Mutational analysis of a minibinder against ribosomal protein L6

The target is 50S ribosomal protein L6 from the Microgenomates group.

Target sequence: MITLFNLVKGVTVGWTRTLELAGVGFRATVVNMNLVLTVGFSHEVTIAPPTGITFTIAEGKIVVTGIDKQLVGQVAANIRNVKKPEPYKGKGIKYLGEHIRKKAGKSAKAIGGAASTGAAK

Starting binder sequence: PGLGGYVITFKNAPPEEAIEIARNIADSMLERGYDEDALRMLERSLARMSPRQRAEVEPHFEALMRRVRRRIRRRHQ

Predicted starting complex, target first:
């Protein structure tokens, strides 16, 4: 039932996964439906979407959209693994909000919040 | 109906960079249990290269594909 539900939702609403680029000069564009990445290699990397996946760029972020949740997740993971984030500096391709959400989310109204806004939970 | 073709194109890529990216993505797919799809991705990406590019990377891609095939066999034993 869950698999059937996910399939039906994908047909009517669509599933999305958003990725961020972290690093100076890192860019992503969409050309002829293909995702083109400039992420620190000496060349561009072009990824053709499998059937049922669409790439778009929103505010410099990579948006992966499709009707199959598992496929969207797999394609997003593959994009991230073109240039995995560095362990400490975080340069690379990462999921939106990927880092552990422990510290700044606890009663983050005080100065202790990483962001200047109320990163409330 | 299936996953469809996932293909990576390496325009003017040095062989070491192409091999690195292919390894990273295949390893990610293996971690997620998509061993057969990783093999297909490697085959399709290699097939899209020019003959000159392919000659430079093919032994490394074939070695990676053999490793994936062994992993698939061990999982079924």
């Amino acid at each position: 039932m869950i698999t059937l539900f996910n399939l039906v939702k994908g047909v009517t609403v669509g599933w999305t996964r958003t990725l961020e680029l972290a690093g100076v000069g890192f860019r992503a564009t969409v050309v002829n439906m293909n995702l083109v990445l400039t992420v620190g290699f000496s060349h561009e990397v072009t990824i053709a979407p499998p059937t049922g996946i669409t790439f778009t760029i929103a505010e410099g972020k990579i948006v992966v959209t499709g009707i199959d949740k598992q496929l969207v997740g797999q394609v997003a993971a593959n994009i991230r693994n073109v240039k995995k984030p560095e362990p400490y500096k975080g340069k690379g391709i990462k999921y939106l909000g990927e880092h552990i959400r422990k510290k700044a989310g606890k009663s983050a109204k005080a100065i202790g919040g990483a962001a200047s806004t109320g990163a409330a939970k | 109906p299936g996953l469809g073709g996932y293909v990576i194109t390496f325009k003017n890529a040095p062989p070491e960079e192409a091999i690195e990216i292919a390894r990273n993505i295949a390893d990610s797919m293996l971690e997620r249990g998509y061993d057969e799809d990783a093999l297909r991705m490697l085959e399709r990406s290699l097939a899209r290269m020019s003959p000159r590019q392919r000659a430079e990377v093919e032994p490394h891609f074939e070695a990676l594909m053999r490793r994936v095939r062994r992993r698939i066999r061990r999982r079924h034993q």

All structures and binding effects described here come from computed models of the complex, and none has been measured.

With R32->K, the binder is expected to bind about as tightly as the starting design. Binder R32, in the first helix, rests against target Q74, and lysine keeps that contact. Both side chains are long and positively charged, which may make them interchangeable here. The starting design remains the current lead.

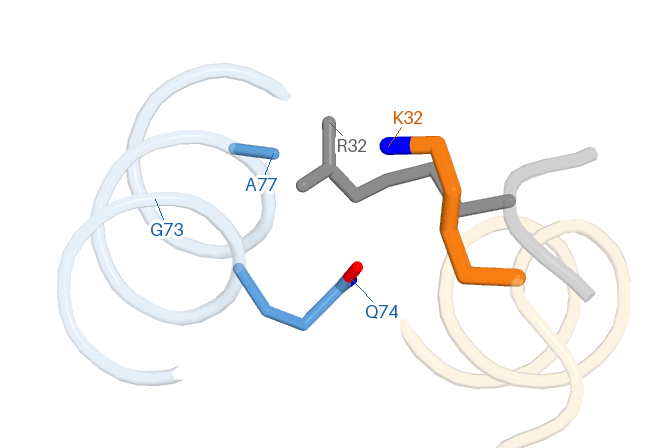
Binder R32->K beside target G73, Q74 and A77, with the old side chain in gray, the new one in orange and target residues in blue. In every panel, a dashed line is a polar contact in that particular model; the text goes by what most predictions agree on, which may be fewer bonds.

The G5->Q variant is predicted to bind the target about as well as the current lead. Binder G5 lies in the N-terminal loop and only grazes target A48, P49 and P50. Glutamine adds a hydrogen bond to target T51, and binder L3 gains contact with target P50. The new bond may do little more than replace one to water, and the mutation is not kept.

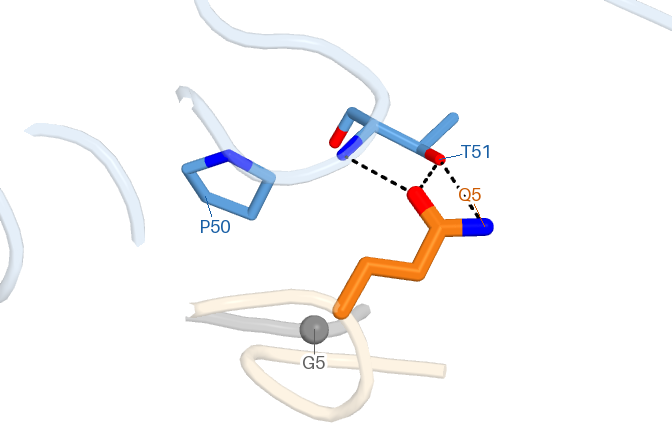
Binder G5->Q beside target P50 and T51.

Scoring of Y6->V/I21->A places its predicted binding far below that of the current lead. Binder Y6, in the N-terminal loop, lies against target I47, P50, V75 and N78, while binder I21, in the first helix, meets target F41 and V82. The variant has no reliably modelled binding position. Shrinking both side chains probably weakens two largely hydrophobic patches, although their contributions cannot be separated.

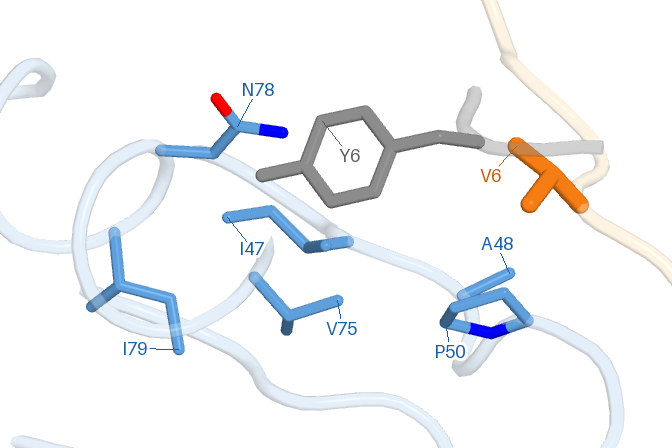
Binder Y6->V among target I47, P50, V75 and N78.

With S28->D, the binder is expected to bind less tightly. Binder S28, in the first helix, makes only glancing contact with A77, N78 and N81 of the target helix, and the variant's placement is uncertain. A carboxylate may be costly to strip of water where the two helices approach.

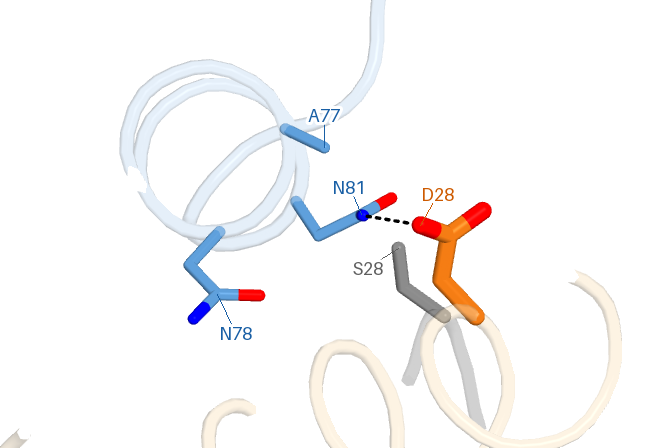
Binder S28->D beside target A77, N78 and N81.

The S28->R variant is predicted to bind the target far worse. A long, positive side chain replaces the serine facing the target helix, and no dependable complex emerges. Since both charges are disfavored, the position plausibly suits a small, neutral residue.

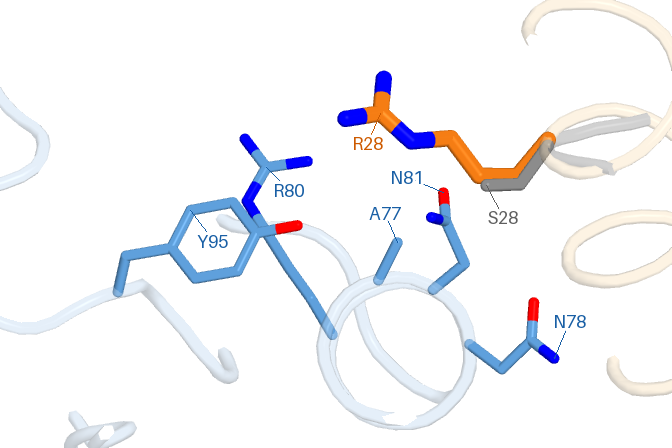
Binder S28->R, superposed on the earlier design's pose, with target A77, N78, R80, N81 and Y95.

Scoring of R32->Q puts its predicted binding below that of the current lead. The model is too uncertain to show whether the contact with target Q74 survives. Given that lysine is tolerated, the loss suggests that length, positive charge or both matter at binder position 32.

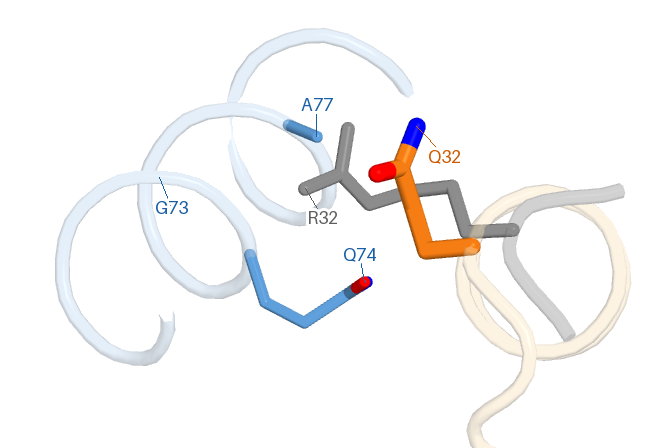
Binder R32->Q beside target G73, Q74 and A77.

With Y6->Q, the binder is expected to bind about as tightly as before. Glutamine retains the tyrosine's contacts with target I47, P50 and N78, loses the one with V75 and adds a hydrogen bond to N78. The polar gain may offset the hydrophobic loss, and the current lead keeps Y6.

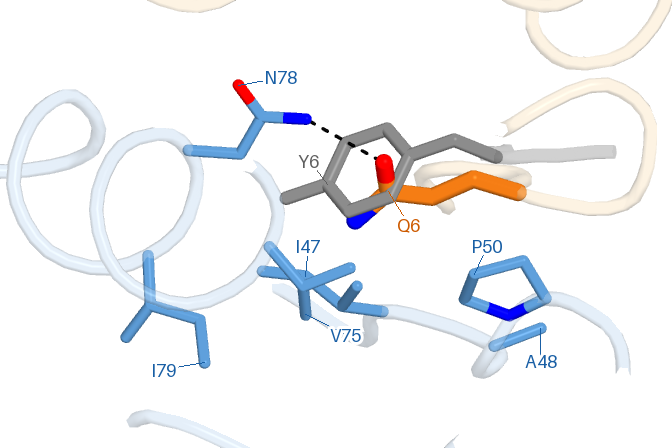
Binder Y6->Q among target I47, P50, V75 and N78.

The A13->E variant is predicted to bind the target worse. Binder A13 sits in the loop after the first strand and touches target H43, whereas the glutamate variant cannot be placed with confidence. A charged side chain may be a poor substitute for a nonpolar group against the histidine.

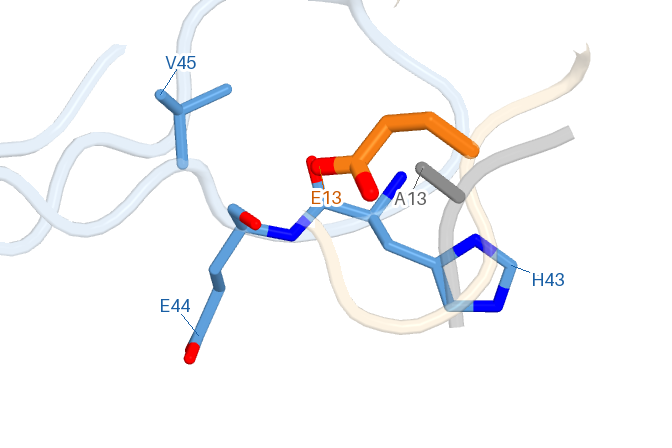
Binder A13->E beside target H43, E44 and V45.

Scoring of E20->D/Y34->L ranks it below the current lead in predicted binding. Binder E20, in the first helix, brushes target F41, and binder Y34, in the following loop, leans on target Q74. The variant's contacts are unresolved. Losing the broad aromatic ring could be responsible, but so could aspartate, which is less favorable in helices than glutamate.

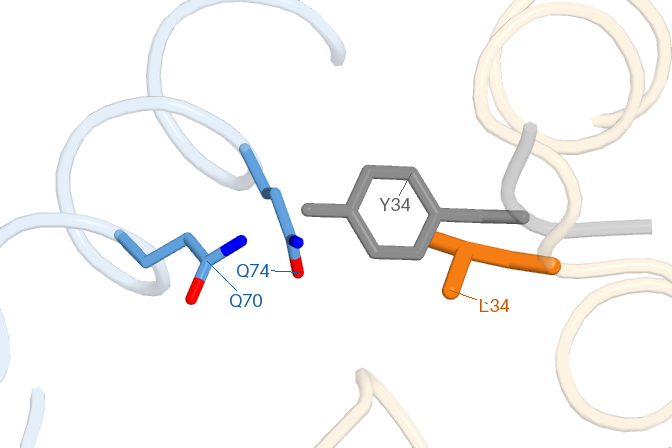
Binder Y34->L beside target Q70 and Q74.

With M29->L, the binder is expected to bind much less tightly. Binder M29 reaches from the first helix to target N78, and the leucine variant yields no trustworthy arrangement of the two chains. Both residues are hydrophobic, so shape is the likelier cause: branched leucine may not fit where flexible methionine does.

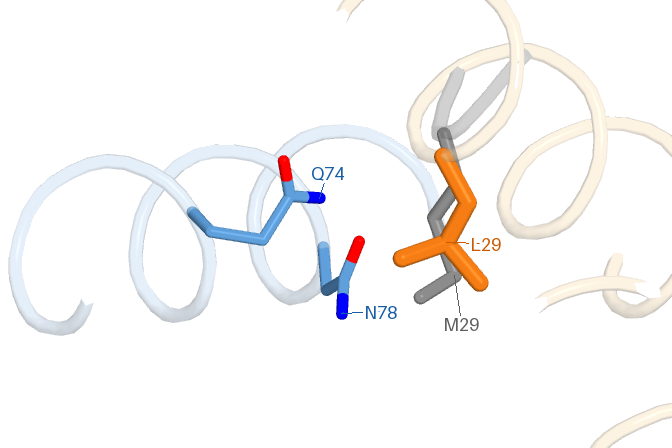
Binder M29->L beside target Q74 and N78.

The Y6->F variant is predicted to bind the target better and becomes the current lead. Phenylalanine meets the same target residues as tyrosine, namely I47, P50, V75 and N78, and differs only in lacking the hydroxyl. This mostly hydrophobic site, between the target's strand and helix, may prefer a wholly nonpolar ring to the polar tips of tyrosine and glutamine.

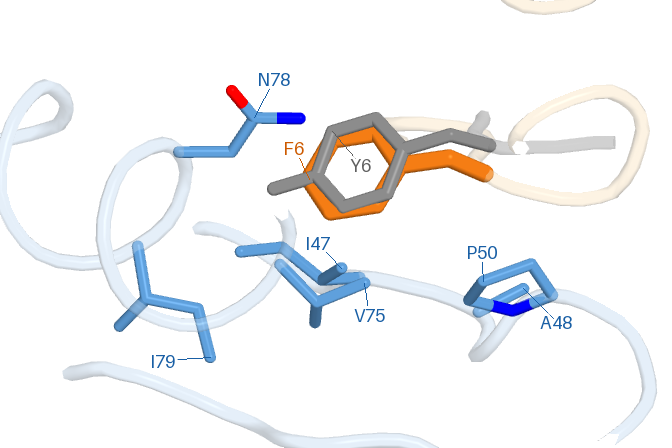
Binder Y6->F among target I47, P50, V75 and N78.

Scoring of F10->R, made on the design carrying F6, places its predicted binding below that of the current lead. Binder F10, in the first strand, has only marginal contact with target H43 and E44. Arginine settles against target H43, but binder F6 loses target P50 and V75, and binder V7 loses its backbone hydrogen bond to target A48. These distant losses suggest that the mutation shifts the whole strand.

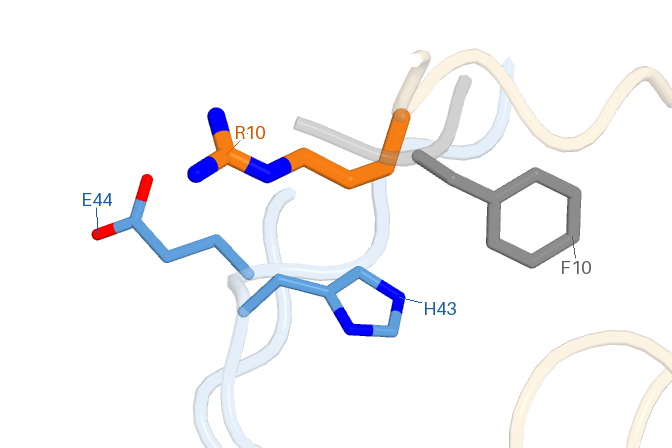
Binder F10->R beside target H43 and E44.

With I25->P/R32->W, the binder is expected to bind far less tightly. In the current lead, binder I25 contacts target N78 and N81, and binder R32 both touches and hydrogen-bonds to target Q74. No reliable binding mode is found for the variant. Proline probably distorts the first helix, and tryptophan replaces a flexible cation with a bulky ring, but neither effect is isolated.

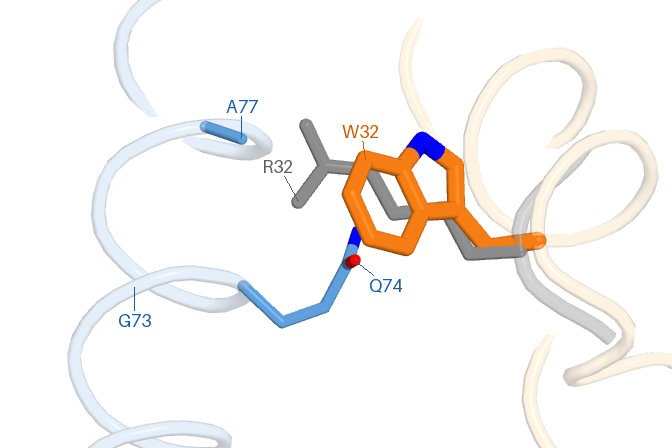
Binder R32->W, superposed on the earlier design's pose, with target G73, Q74 and A77.

The F6->W variant is predicted to bind the target worse. Tryptophan still contacts target I47, P50, V75 and N78, and binder S28 gains a hydrogen bond to target Q74, so the contacts do not explain the decline. The larger ring may fit the site less comfortably.

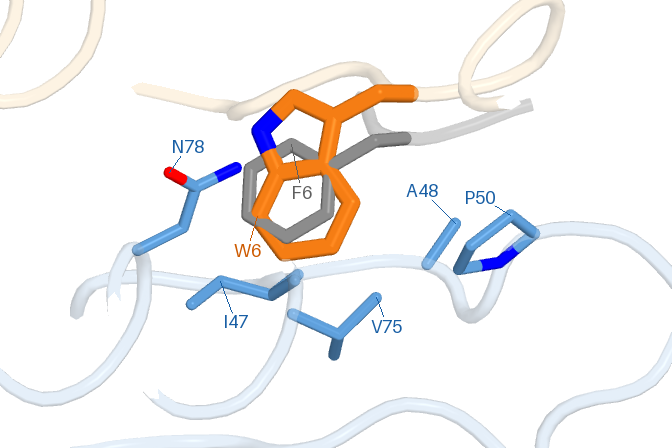
Binder F6->W among target I47, P50, V75 and N78.

Scoring of P1->I leaves it roughly level with the current lead in predicted binding. Proline at the binder's N-terminus skims target T51, and isoleucine only skims target T51 and L71. The position appears too peripheral for the added hydrophobic surface to count, and P1 stays.

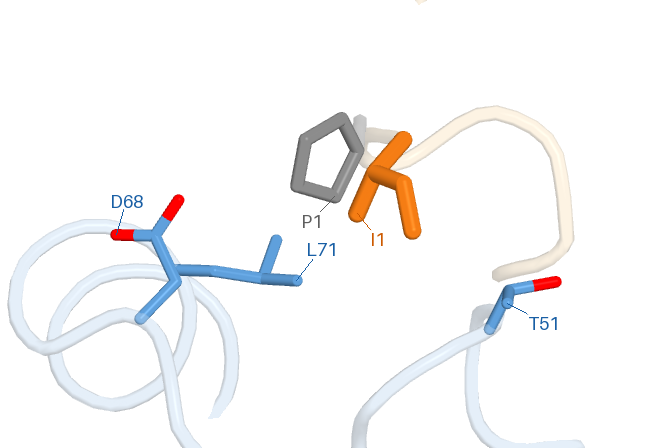
Binder P1->I near target T51, D68 and L71.

With I8->V/I21->V, the binder is expected to bind about as tightly, and neither mutation is kept. In the binder's first strand, I8 lightly touches target V45 and T46, and valine adds only a faint contact with target I47. Binder V21 preserves the contacts with target F41 and V82, while binder S28 gains a hydrogen bond to target Q74. Both mutated positions seem to tolerate a slightly smaller side chain that remains branched and hydrophobic.

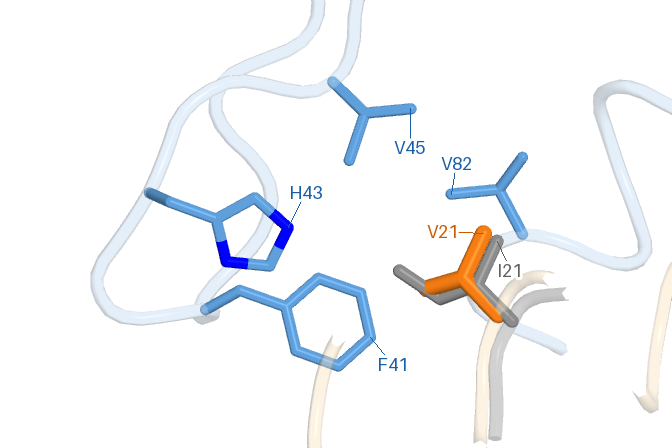
Binder I21->V beside target F41, H43, V45 and V82.

The L3->M/V7->D variant is predicted to bind the target far better and becomes the current lead. In the binder's N-terminal loop, methionine lies against target L71 and Q74 as leucine does. In the first strand, aspartate keeps valine's backbone hydrogen bond to target A48. The new contacts arise elsewhere: binder I8 now sits against target V45 and I47, and binder S28 hydrogen-bonds to target Q74. That bond also appears in variants with no predicted gain, so closer seating of the strand is the more plausible explanation. Neither mutation can be credited alone.

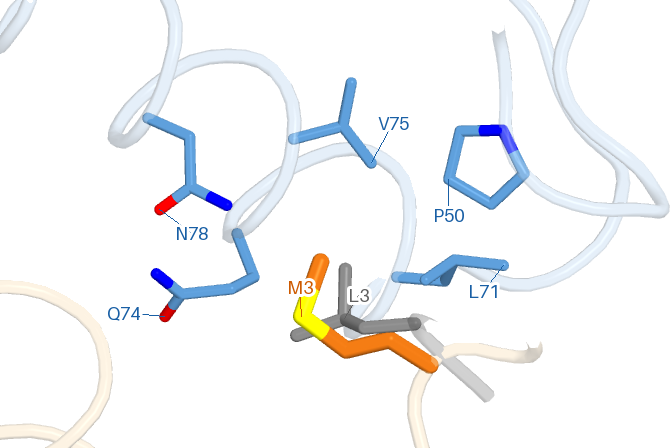
Binder L3->M among target P50, L71, Q74, V75 and N78.

Scoring of M3->T/I8->H places its predicted binding far below that of the current lead. Threonine still contacts target L71 and Q74, but histidine gives up the packing against target V45 and I47 and scarcely reaches T46. Binder D7 loses its backbone bond to target A48, binder F6 loses target P50, and binder I21 loses target V82. New hydrogen bonds from binder G5 and T9 to the backbone of target A48 and T46, respectively, evidently do not compensate. A polar ring at position 8 may unseat the strand, although the shorter residue at position 3 could also contribute.

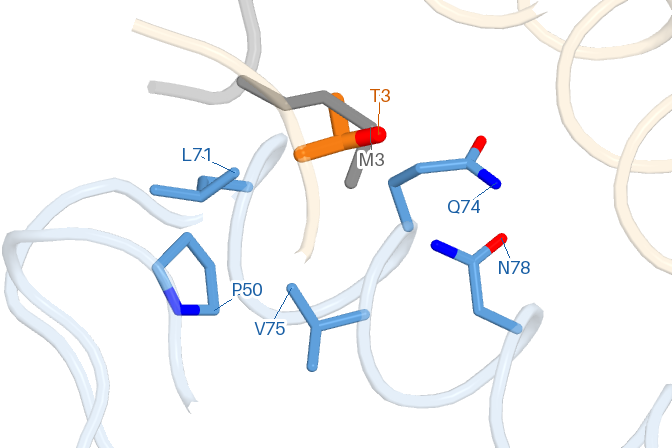
Binder M3->T among target P50, L71, Q74, V75 and N78.

With A13->V, the binder is expected to bind more tightly, and this variant becomes the current lead. Valine keeps alanine's contact with target H43, which binder P14 now joins. Binder F10 gains contact with target V45, and binder K11 forms a backbone hydrogen bond with target E44. In exchange, binder E17 loses its contact with target F41 and its hydrogen bonds to target S42. A larger nonpolar residue, unlike glutamate, may hold the loop so that the strand pairing extends, apparently outweighing those losses.

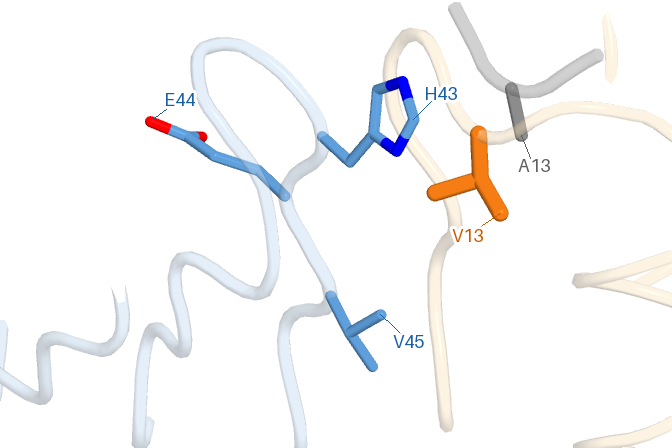
Binder A13->V beside target H43, E44 and V45.

The best design overall carries L3->M/Y6->F/V7->D/A13->V. It is predicted to bind far better than the starting design, and its interface is modelled with confidence.

Final binder sequence: PGMGGFDITFKNVPPEEAIEIARNIADSMLERGYDEDALRMLERSLARMSPRQRAEVEPHFEALMRRVRRRIRRRHQ

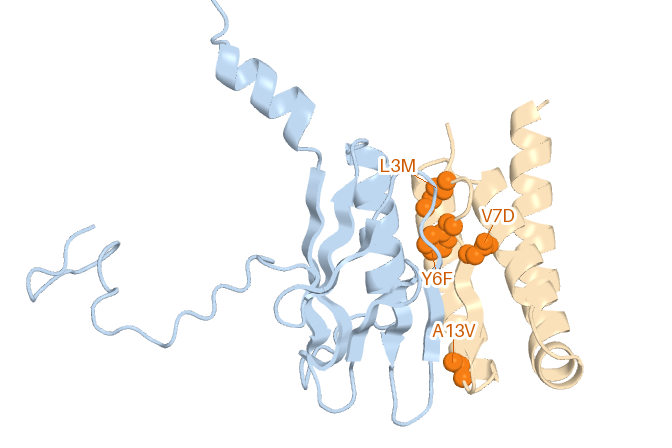
The final complex, with the target in pale blue, the binder in pale orange and the side chains that differ from the start as orange spheres.

The predictions favor a binder that pairs a strand with the target's strand while covering the neighboring target helix. Backbone hydrogen bonds join binder G4, D7, T9 and K11 to target T51, A48, T46 and E44, respectively. Nonpolar side chains support this pairing: binder F6 against target I47, P50 and N78, binder I8 against target V45 and I47, binder F10 against target V45, and binder V13 and P14 against target H43. Phenylalanine is the best residue tried at position 6, as is valine at 13. Binder M3, which covers target P50, L71 and Q74, is favored together with D7.

Along the binder's first helix, the models favor a branched hydrophobic residue at 21 facing target V82, and both serine at 28 and arginine or lysine at 32 facing target Q74. They also favor keeping binder M29, although it is not among the main final contacts. Binder I25 and Y34 meet target N78 and Q74, respectively, but the case for keeping them rests on paired mutations. In the binder, the predictions argue against charge at 28, arginine at 10, glutamate at 13, tryptophan at 6, leucine at 29 and glutamine at 32. With less certainty about the individual cause, they also disfavor histidine at 8, proline within the first helix, and shrinking positions 6 and 21 together.